# Designing a minibinder against ribosomal protein uL6

This site on uL6, a large ribosomal subunit protein from the Bacteroidota/Chlorobiota group, poses a mixed chemical problem. An exposed strand edge offers backbone hydrogen bonds, while the neighbouring helix and loop set aromatic rings among charged and polar groups. A binder has to cover the greasy surface without stranding the polar atoms beside it.

Target sequence: MSRIGKSPISIPEGVTITVENDIVTVKGKLGELSQEVKGITVKQEDGQLILERSDDSKPQRASHGLYRALLNNMVEGVSSGFTKELELVGVGYRASNQGQKLDLALGFSHNIVFELAPEIKVETISVKGKNPIVKLTSHDKQLVGHVAAKIRSFRKPEPYKGKGVKFVGEQLRRKAGKSA

Starting binder, 65 residues: DDERRRTAERLLREDREEFEEWRRSPESRRRPFPEFRAVVTDPDGDSYRQRIRPDGTDEFRYRRQ

A model of the two together, with the target as the first chain:
């Protein structure tokens, strides 16, 4: 079992997987993704996706782990989707969207309008007494992660008061403030 | 001092750094660099538009309202 090593990937209802010319295509209710898989055998048996390496070499073990992680994310993405939430920490910070144009007020004398890729579903949430939230959803895990990180970079949390854009649930390392 | 221009220049610089990191990574063989556009503006003022194109060249444009 060493060449199968990692646990198989369970294939949920409604997810179709095809393998053709070393390209694995994963299709589900939320979308479709393709990934080229070279040097690793991909099989579909008993509702599971099984990846087999040809030997125990370091390159084969690395490729096996990489492709398993990528394919697993594709299956989860097209079936359940991936969500990232951002919290705007600061007085007067605001977020709104008009379609794929996300408008952010982050304490500058200007706004930043970020044009979101069409694969991203955005929701801007404003609740009285709570920090604004930007919720991003996609079937494409790498894209939603990248977009969320990009938005956070517009104003990274500062170390003293924690003001800025942070991931919801992110624990910020804060420095003690100095007395004036 | 034009804070809009400084923000737009910072965003372009950070996108350049991200592009160079992507180019050196294994991901560059699997996916194109995502094309992102950010516009630095206010409702009544001028704007800056900047991005890194997929071929690695810069776009930095100023637009007068």
């Amino acid at each position: 079992m060493s060449r199968i090593g990692k646990s198989p990937i369970s294939i949920p209802e409604g997810v179709t997987i095809t393998v053709e010319n070393d390209i694995v295509t994963v299709k589900g209710k939320l979308g479709e993704l393709s990934q080229e898989v070279k040097g690793i055998t991909v099989k579909q048996e008993d509702g599971q996706l099984i990846l087999e390496r040809s030997d125990d070499s370091k390159p084969q073990r690395a490729s096996h782990g990489l492709y398993r992680a990528l394919l697993n994310n594709m299956v989860e993405g097209v079936s359940s989707g991936f969500t990232k939430e951002l919290e705007l920490v600061g007085v007067g910070y605001r977020a709104s969207n008009q379609g794929q144009k996300l408008d952010l007020a982050l304490g500058f004398s200007h706004n930043i309008v970020f044009e979101l890729a069409p694969e991203i579903k955005v929701e801007t949430i404003s609740v009285k007494g709570k920090n604004p939230i930007v919720k991003l959803t996609s079937h494409d895990k790498q894209l939603v992660g990248h977009v969320a990180a990009k938005i956070r970079s517009f104003r990274k949390p500062e170390p003293y008061k924690g003001k800025g854009v942070k991931f919801v649930g992110e624990q910020l390392r804060r420095k003690a403030g100095k007395s004036a | 001092d034009d804070e809009r221009r400084r923000t737009a220049e910072r965003l372009l610089r950070e996108d350049r750094e991200e592009f160079e990191e992507w180019r050196r990574s294994p991901e560059s063989r699997r996916r194109p660099f995502p094309e992102f556009r950010a516009v630095v503006t206010d409702p009544d003022g001028d704007s800056y538009r900047q991005r890194i194109r997929p071929d690695g060249t810069d776009e930095f444009r100023y637009r007068r309202q």

All structures and effects here are computed, and none has experimental confirmation.

At the start, the binder's first strand pairs with the target's Asn111, Val113 and Glu115. Its first helix runs from the target's His110 past Phe154 to Lys150 and His146, and a loop reaches the target's Asp140 and Gln142. Each step mutates the baseline, meaning the best design so far.

## Step 1: Arg4Leu and Thr41Val

Against the starting baseline, Arg4Leu with Thr41Val is predicted to bind more strongly. In the first helix, leucine rests against the target's His110 as arginine did. In the first strand, valine keeps the backbone hydrogen bond to the target's Asn111. The binder's Arg49 loses its salt bridge to the target's Glu115.

These contacts do not explain the gain. Leucine may make an uncharged cover for the histidine ring, and valine suits a strand, but neither is tested alone. Both mutations enter the baseline.

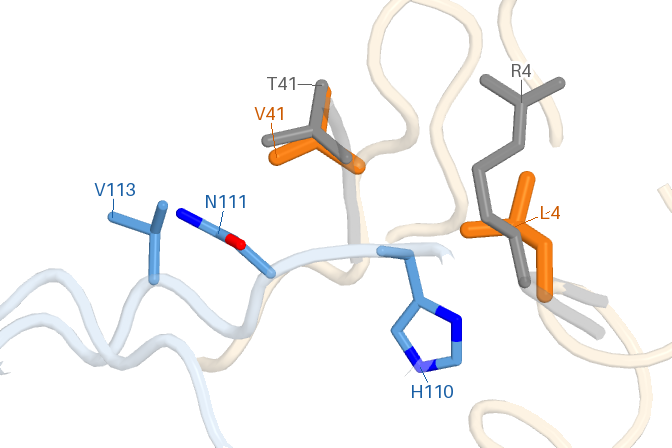
Arg4Leu and Thr41Val near the target's His110, Asn111 and Val113, with old side chains gray, new ones orange and target residues blue. Throughout, dashed lines are the polar contacts of just the one model drawn; a bond that most other predictions lack is treated as absent in the text.

## Step 2: Arg10Gln and Leu11Tyr

The computed effect of Arg10Gln with Leu11Tyr is strongly negative for binding. Arg10, in the first helix, donates hydrogen bonds to the target's backbone at Ser153 and Phe154, whereas glutamine finds no lasting partner. Tyr11 keeps leucine's contact with the target's Phe154 and adds Ile112.

The binder's Arg49 regains its salt bridge, but its Glu3 loses most of its hold on the target's Phe108–His110 loop. Arginine's reach and multiple donors are plausibly missed, though the bulkier tyrosine could also be responsible. Neither mutation is kept.

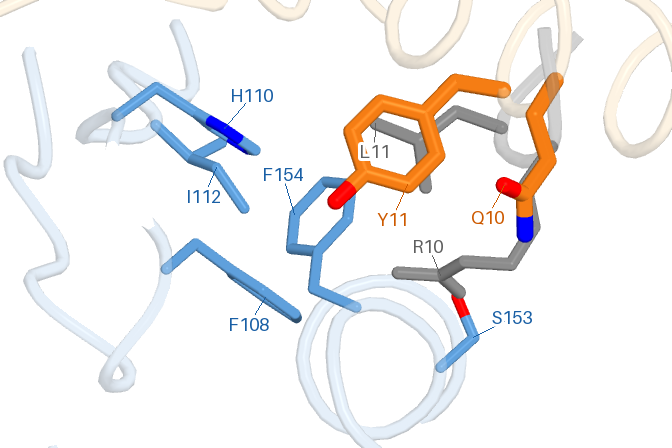
Arg10Gln and Leu11Tyr with the target's Phe108, His110, Ile112, Ser153 and Phe154.

## Step 3: Glu3Lys, Thr7Pro and Glu18Ser

For engagement of the target, Glu3Lys, Thr7Pro and Glu18Ser bring a large predicted loss. All lie in the first helix. Lys3 gives up glutamate's hydrogen bonds to the target's Ser109 and its contact with Phe108 and His110. Pro7 still touches the target's His110 but cannot hydrogen-bond as threonine does, and may distort the helix. Ser18 loses the hydrogen bond to the target's His146 and the salt bridge to Lys150.

With polar links gone at both ends of the helix, no single cause can be picked out. The baseline stands.

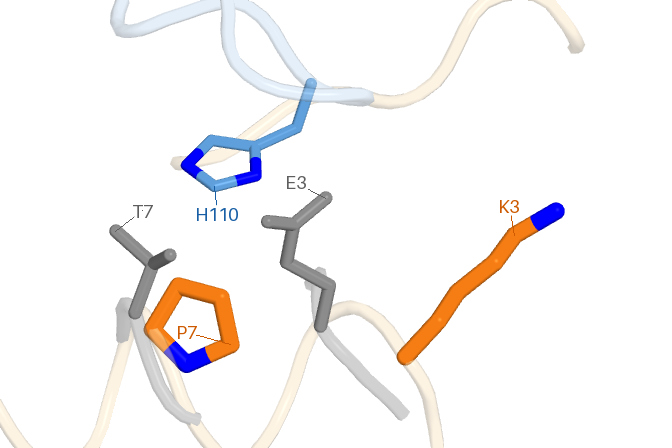
Glu3Lys and Thr7Pro beside the target's His110, with the old binder laid onto the new pose.

## Step 4: Asp15Ala and Val39Ile

Modelling suggests that Asp15Ala with Val39Ile leaves recognition of the target about the same. Alanine, in the first helix, only grazes the target's Lys150, with which aspartate forms a salt bridge. Ile39 preserves the strand's backbone bond to the target's Val113.

The binder's Glu18 also loses its hydrogen bond to the target's His146, and its Phe36 loses some packing, while its Leu11 gains the target's Ile112. The Asp15 salt bridge appears dispensable, perhaps because Glu18 pairs with the same lysine. The baseline is unchanged.

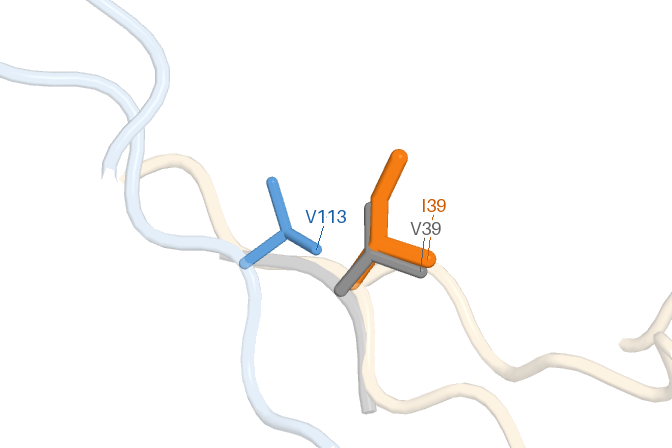
Val39Ile opposite the target's Val113.

## Step 5: Arg10His, Arg31Thr and Val39Leu

Compared with the baseline, Arg10His, Arg31Thr and Val39Leu produce much looser predicted binding. Like glutamine, His10 fails to hold the target's backbone. Arg31, in the binder's loop, forms a salt bridge with the target's Asp140 and both hydrogen-bonds to and lies against Gln142; the short, neutral threonine does none of this. Leu39 keeps the backbone bond to the target's Val113, so the two missing arginines are the likelier cause. The set is dropped.

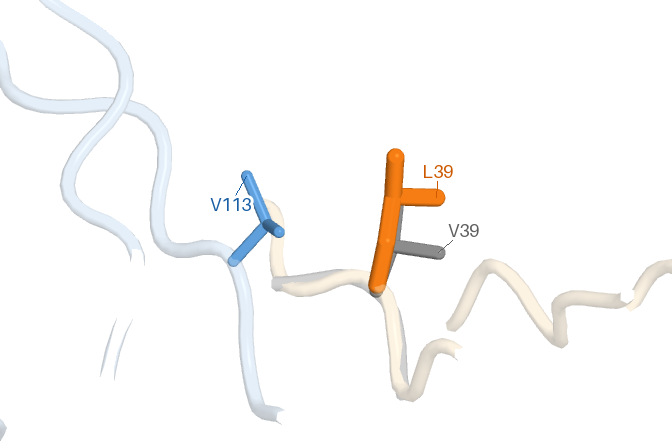
Val39Leu opposite the target's Val113.

## Step 6: Glu14Arg and Glu18Asp

Glu14Arg with Glu18Asp is predicted to bind more weakly than the baseline. Glu14, in the first helix, only brushes the target's Ser153, but arginine there brings a positive charge close to the target's Lys150 and Lys156. Asp18 retains glutamate's bonds to the target's His146 and Lys150. Repulsion at position 14 is therefore the more natural reading, although the binder's Arg31 also loses its packing against the target's Gln142. Neither mutation is retained.

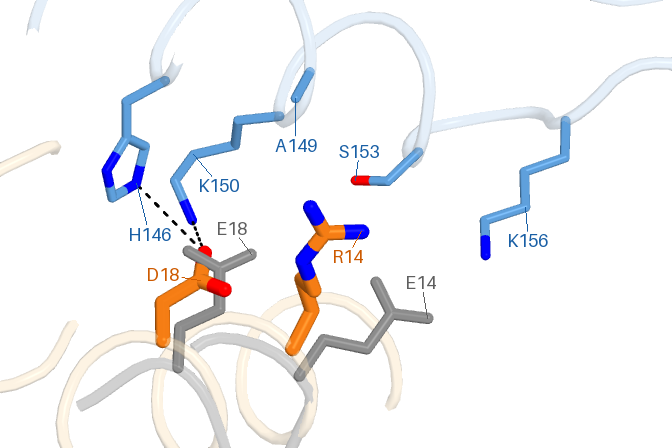
Glu14Arg and Glu18Asp facing the target's His146, Lys150, Ser153 and Lys156.

## Step 7: Arg31Thr and Val40His

Arg31Thr with Val40His computes as strongly negative for binding. Thr31 again loses the target's Asp140 and barely reaches Gln142. In the first strand, Val40 sits against the target's His110, whereas the larger, more polar histidine meets Ile112 instead. The binder's Glu3 and Thr7 each lose an interaction with His110 too, suggesting that both ends of the interface are disturbed. The baseline stays.

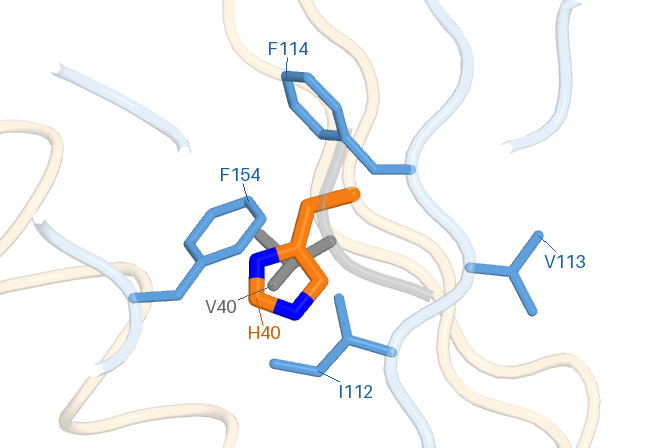
Val40His near the target's Ile112, Val113, Phe114 and Phe154, with the old binder laid onto the new pose.

## Step 8: Phe33Tyr and Phe36Ile

The predicted outcome of Phe33Tyr with Phe36Ile is a loss of engagement. Loop position 33 scarcely touches the target's His146 with either ring. Phe36, in the first strand, nestles among the target's Phe114, His146, Val147 and Lys150, and isoleucine keeps all but Val147. The smaller side chain probably fills this hollow less well, and a new salt bridge from the binder's Arg37 to the target's Glu115 does not rescue the pair. Both are discarded.

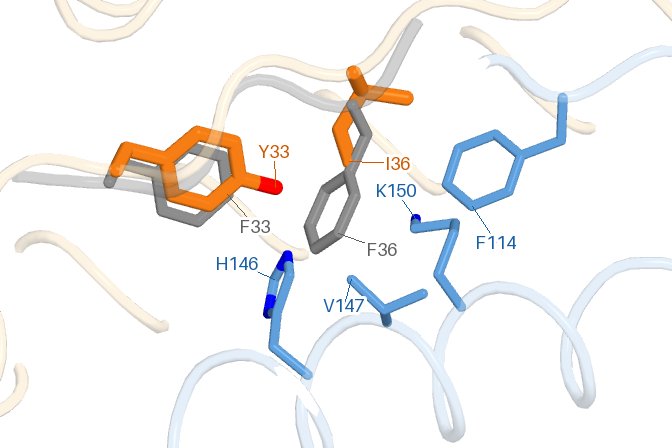
Phe33Tyr and Phe36Ile with the target's Phe114, His146, Val147 and Lys150.

## Step 9: Leu4Phe, Thr7Leu and Val40Arg

Modelling indicates that Leu4Phe, Thr7Leu and Val40Arg greatly hinder recognition. All three original residues touch the target's His110. Phe4 keeps that contact and adds the target's Phe108. Leu7 trades threonine's hydrogen bond for packing against the target's Phe108, Ile112 and Phe154, and Arg40 has no stable partner.

The binder shifts, and its Glu3 leaves the target's Ser109 for a salt bridge with Arg155. The added hydrophobic contact seems a poor exchange for the original fit around His110. Nothing carries forward.

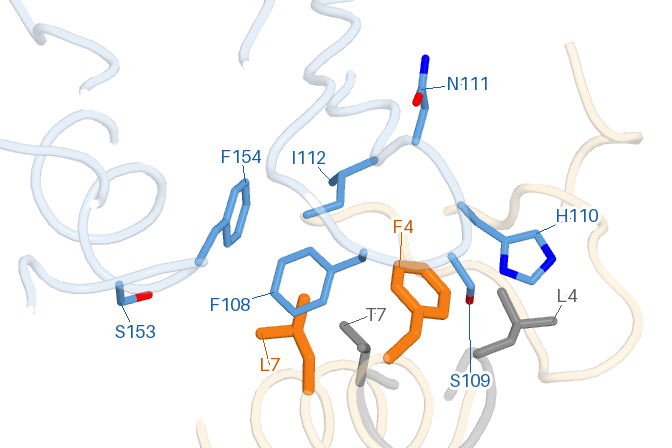
Leu4Phe and Thr7Leu with the target's Phe108–Ile112 stretch, Ser153 and Phe154.

## Step 10: Asp1Gly and Arg31Glu

Relative to the baseline, Asp1Gly with Arg31Glu gives looser predicted binding. Glycine removes a hydrogen bond from the binder's N-terminal residue to the target's Ser109. Glu31 loses all of arginine's contacts, as expected of an acid facing the target's Asp140, and the binder's Glu27 lets go of the target's Gln142.

Even with the charge reversed, the loss is smaller than in the Arg31Thr steps, hinting that their other mutations also cost something. The pair is set aside.

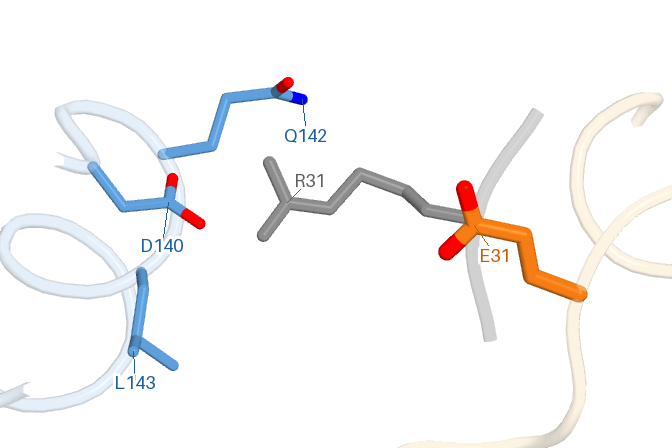
Arg31Glu near the target's Asp140, Gln142 and Leu143.

## Step 11: Asp15Asn, Ile52Leu and Thr57Ser

Asp15Asn, Ile52Leu and Thr57Ser together are predicted to bind more strongly than the baseline. Asn15 replaces the salt bridge to the target's Lys150 with a hydrogen bond, agreeing with step 4 that this position can do without a charge. Positions 52 and 57, in the second and third strands, make no sustained target contact before or after.

The binder's Phe36 exchanges the target's His146 and Val147 for Phe154. Its Arg37 gains a salt bridge to the target's Glu115, and its Asp42 now touches the target's His110. The sheet may be settling differently, but the credit cannot be divided. All three join the baseline.

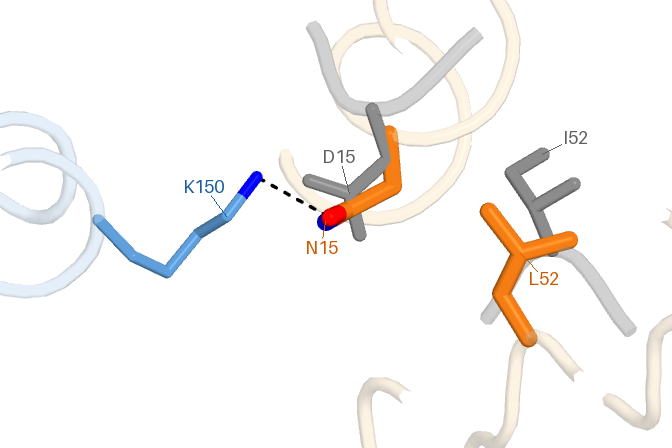
Asp15Asn and Ile52Leu, shown with the target's Lys150.

## Step 12: Glu3Leu and Glu18Ile

The computed effect of Glu3Leu with Glu18Ile is sharply negative for binding. The variant has no reliable placement, so its contacts cannot be read. In the baseline, these glutamates tie the first helix to the target's Ser109 at one end and to His146 and Lys150 at the other. Hydrocarbon side chains cannot make those bonds, which probably explains the result. The baseline holds.

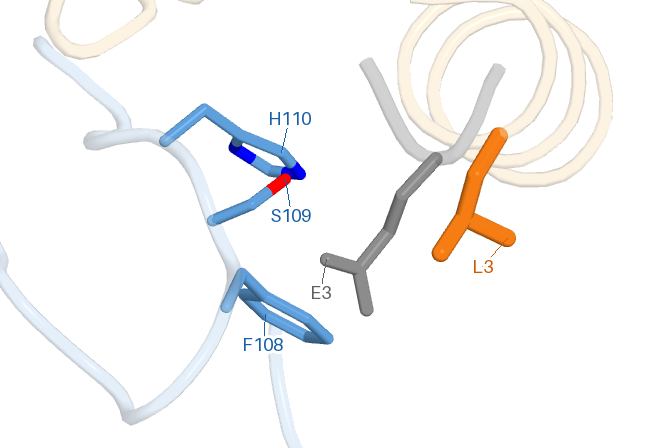
Glu3Leu beside the target's Phe108, Ser109 and His110, with the variant laid onto the earlier design's pose.

## Step 13: Thr7Leu, Glu18Gln and Arg31Gln

Thr7Leu, Glu18Gln and Arg31Gln amount to a large predicted loss of engagement, and the binder's position becomes uncertain. Leucine lacks the hydroxyl that bonds to the target's His110. The glutamines can still hydrogen-bond, but cannot replace the salt bridges to the target's Lys150 and Asp140. The losses may well compound, and none of the mutations is adopted.

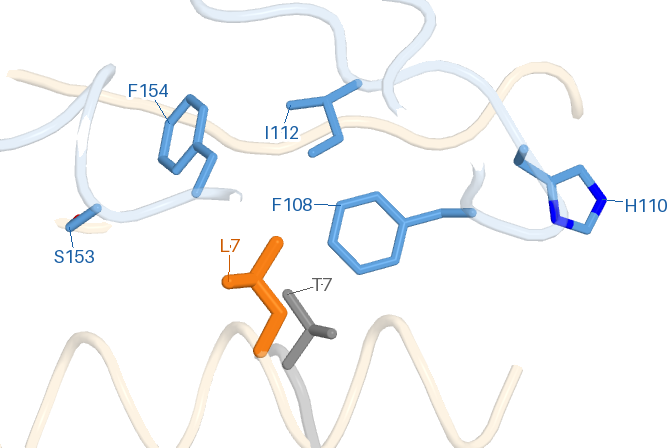
Thr7Leu with the target's Phe108, His110, Ile112, Ser153 and Phe154.

## Step 14: Leu4Glu, Arg10Leu and Arg30Phe

Modelling suggests that Leu4Glu, Arg10Leu and Arg30Phe severely hinder recognition, leaving no trustworthy bound arrangement. Glu4 puts a charge where leucine covers the target's His110, and Leu10 has no side-chain donors for the target's backbone. Arg30, in the second helix, only skims the target's Gln35, Leu66 and Leu70, and what phenylalanine does there is unresolved. The result fits the earlier Arg10 replacements without isolating that position. The baseline remains.

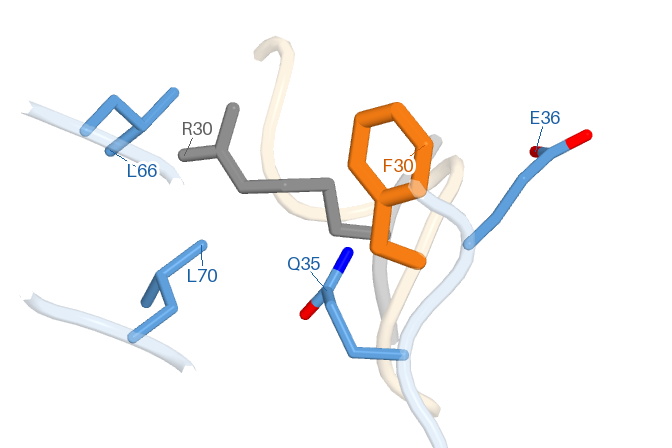
Arg30Phe near the target's Gln35, Glu36, Leu66 and Leu70, with the variant laid onto the earlier design's pose.

## Step 15: Leu4Val, Leu11Ala and Glu18Leu

Against the baseline, Leu4Val, Leu11Ala and Glu18Leu produce far looser predicted binding, with no dependable docking. Two of these first-helix mutations shrink side chains that cover the target: Leu4 on His110, and Leu11 on Ile112 and Phe154. The third removes the acid that pairs with the target's His146 and Lys150. Lost packing and lost polar bonds could both contribute, and the set is dropped.

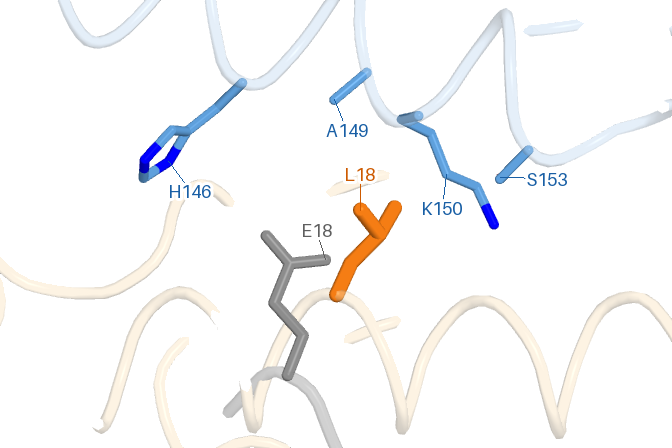
Glu18Leu facing the target's His146, Ala149, Lys150 and Ser153.

## Step 16: Pro34Lys and Arg37Leu

Pro34Lys with Arg37Leu is predicted to bind far more weakly than the baseline, and the complex is too uncertain to interpret. In the baseline, Pro34 lies against the target's Leu143 and His146 and presumably stiffens the loop before the first strand, which a flexible lysine would not. Leu37 could in principle keep the backbone bond to the target's Glu115, but not arginine's salt bridge. Neither mutation is kept.

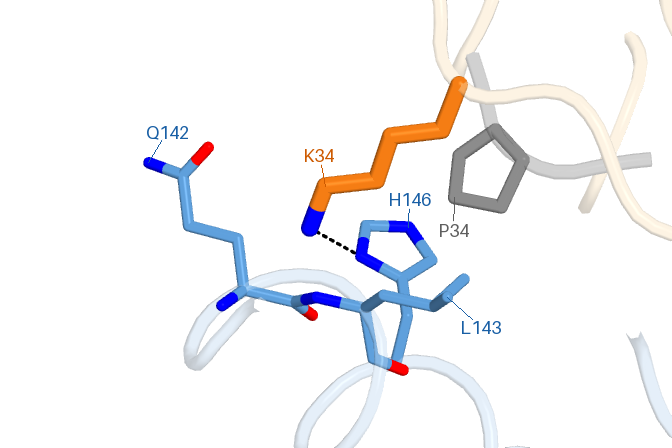
Pro34Lys near the target's Gln142, Leu143 and His146.

## The resulting design

The best design overall comes from step 11 and carries Arg4Leu, Asp15Asn, Thr41Val, Ile52Leu and Thr57Ser. Its interface is confidently modelled, and its predicted binding is far better than that of the start.

Final sequence: DDELRRTAERLLRENREEFEEWRRSPESRRRPFPEFRAVVVDPDGDSYRQRLRPDGSDEFRYRRQ

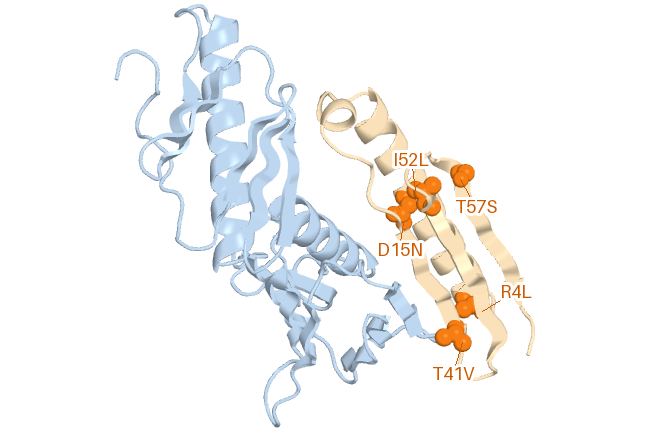
The final complex, with the target pale blue, the binder pale orange and the side chains that differ from the start as orange spheres.

## What the predictions favor at this site

Every step combines mutations, so these preferences are inferences. The predictions favor a binder strand that pairs through positions 37, 39 and 41 with the target's Glu115, Val113 and Asn111. Beside it, they favor the binder's Phe36 against the target's Phe114, Lys150 and Phe154, its Leu11 against Ile112 and Phe154, and its Pro34 against Leu143 and His146. The target's His110 is best served by modest side chains, namely the binder's Leu4, Val40 and hydrogen-bonding Thr7.

Around this core, the favored polar anchors are the binder's Glu3 for the target's Ser109, Arg10 for the backbone of Ser153 and Phe154, an acid at 18 for His146 and Lys150, and Arg31 for Asp140 and Gln142. Binder position 15 can be neutral, and 39 appears to tolerate isoleucine.

The predictions disfavor trading those anchors for neutral or oppositely charged residues, crowding the target's His110, shrinking the binder's Phe36 or Leu11, and placing a positive charge at binder position 14, near the target's Lys150 and Lys156.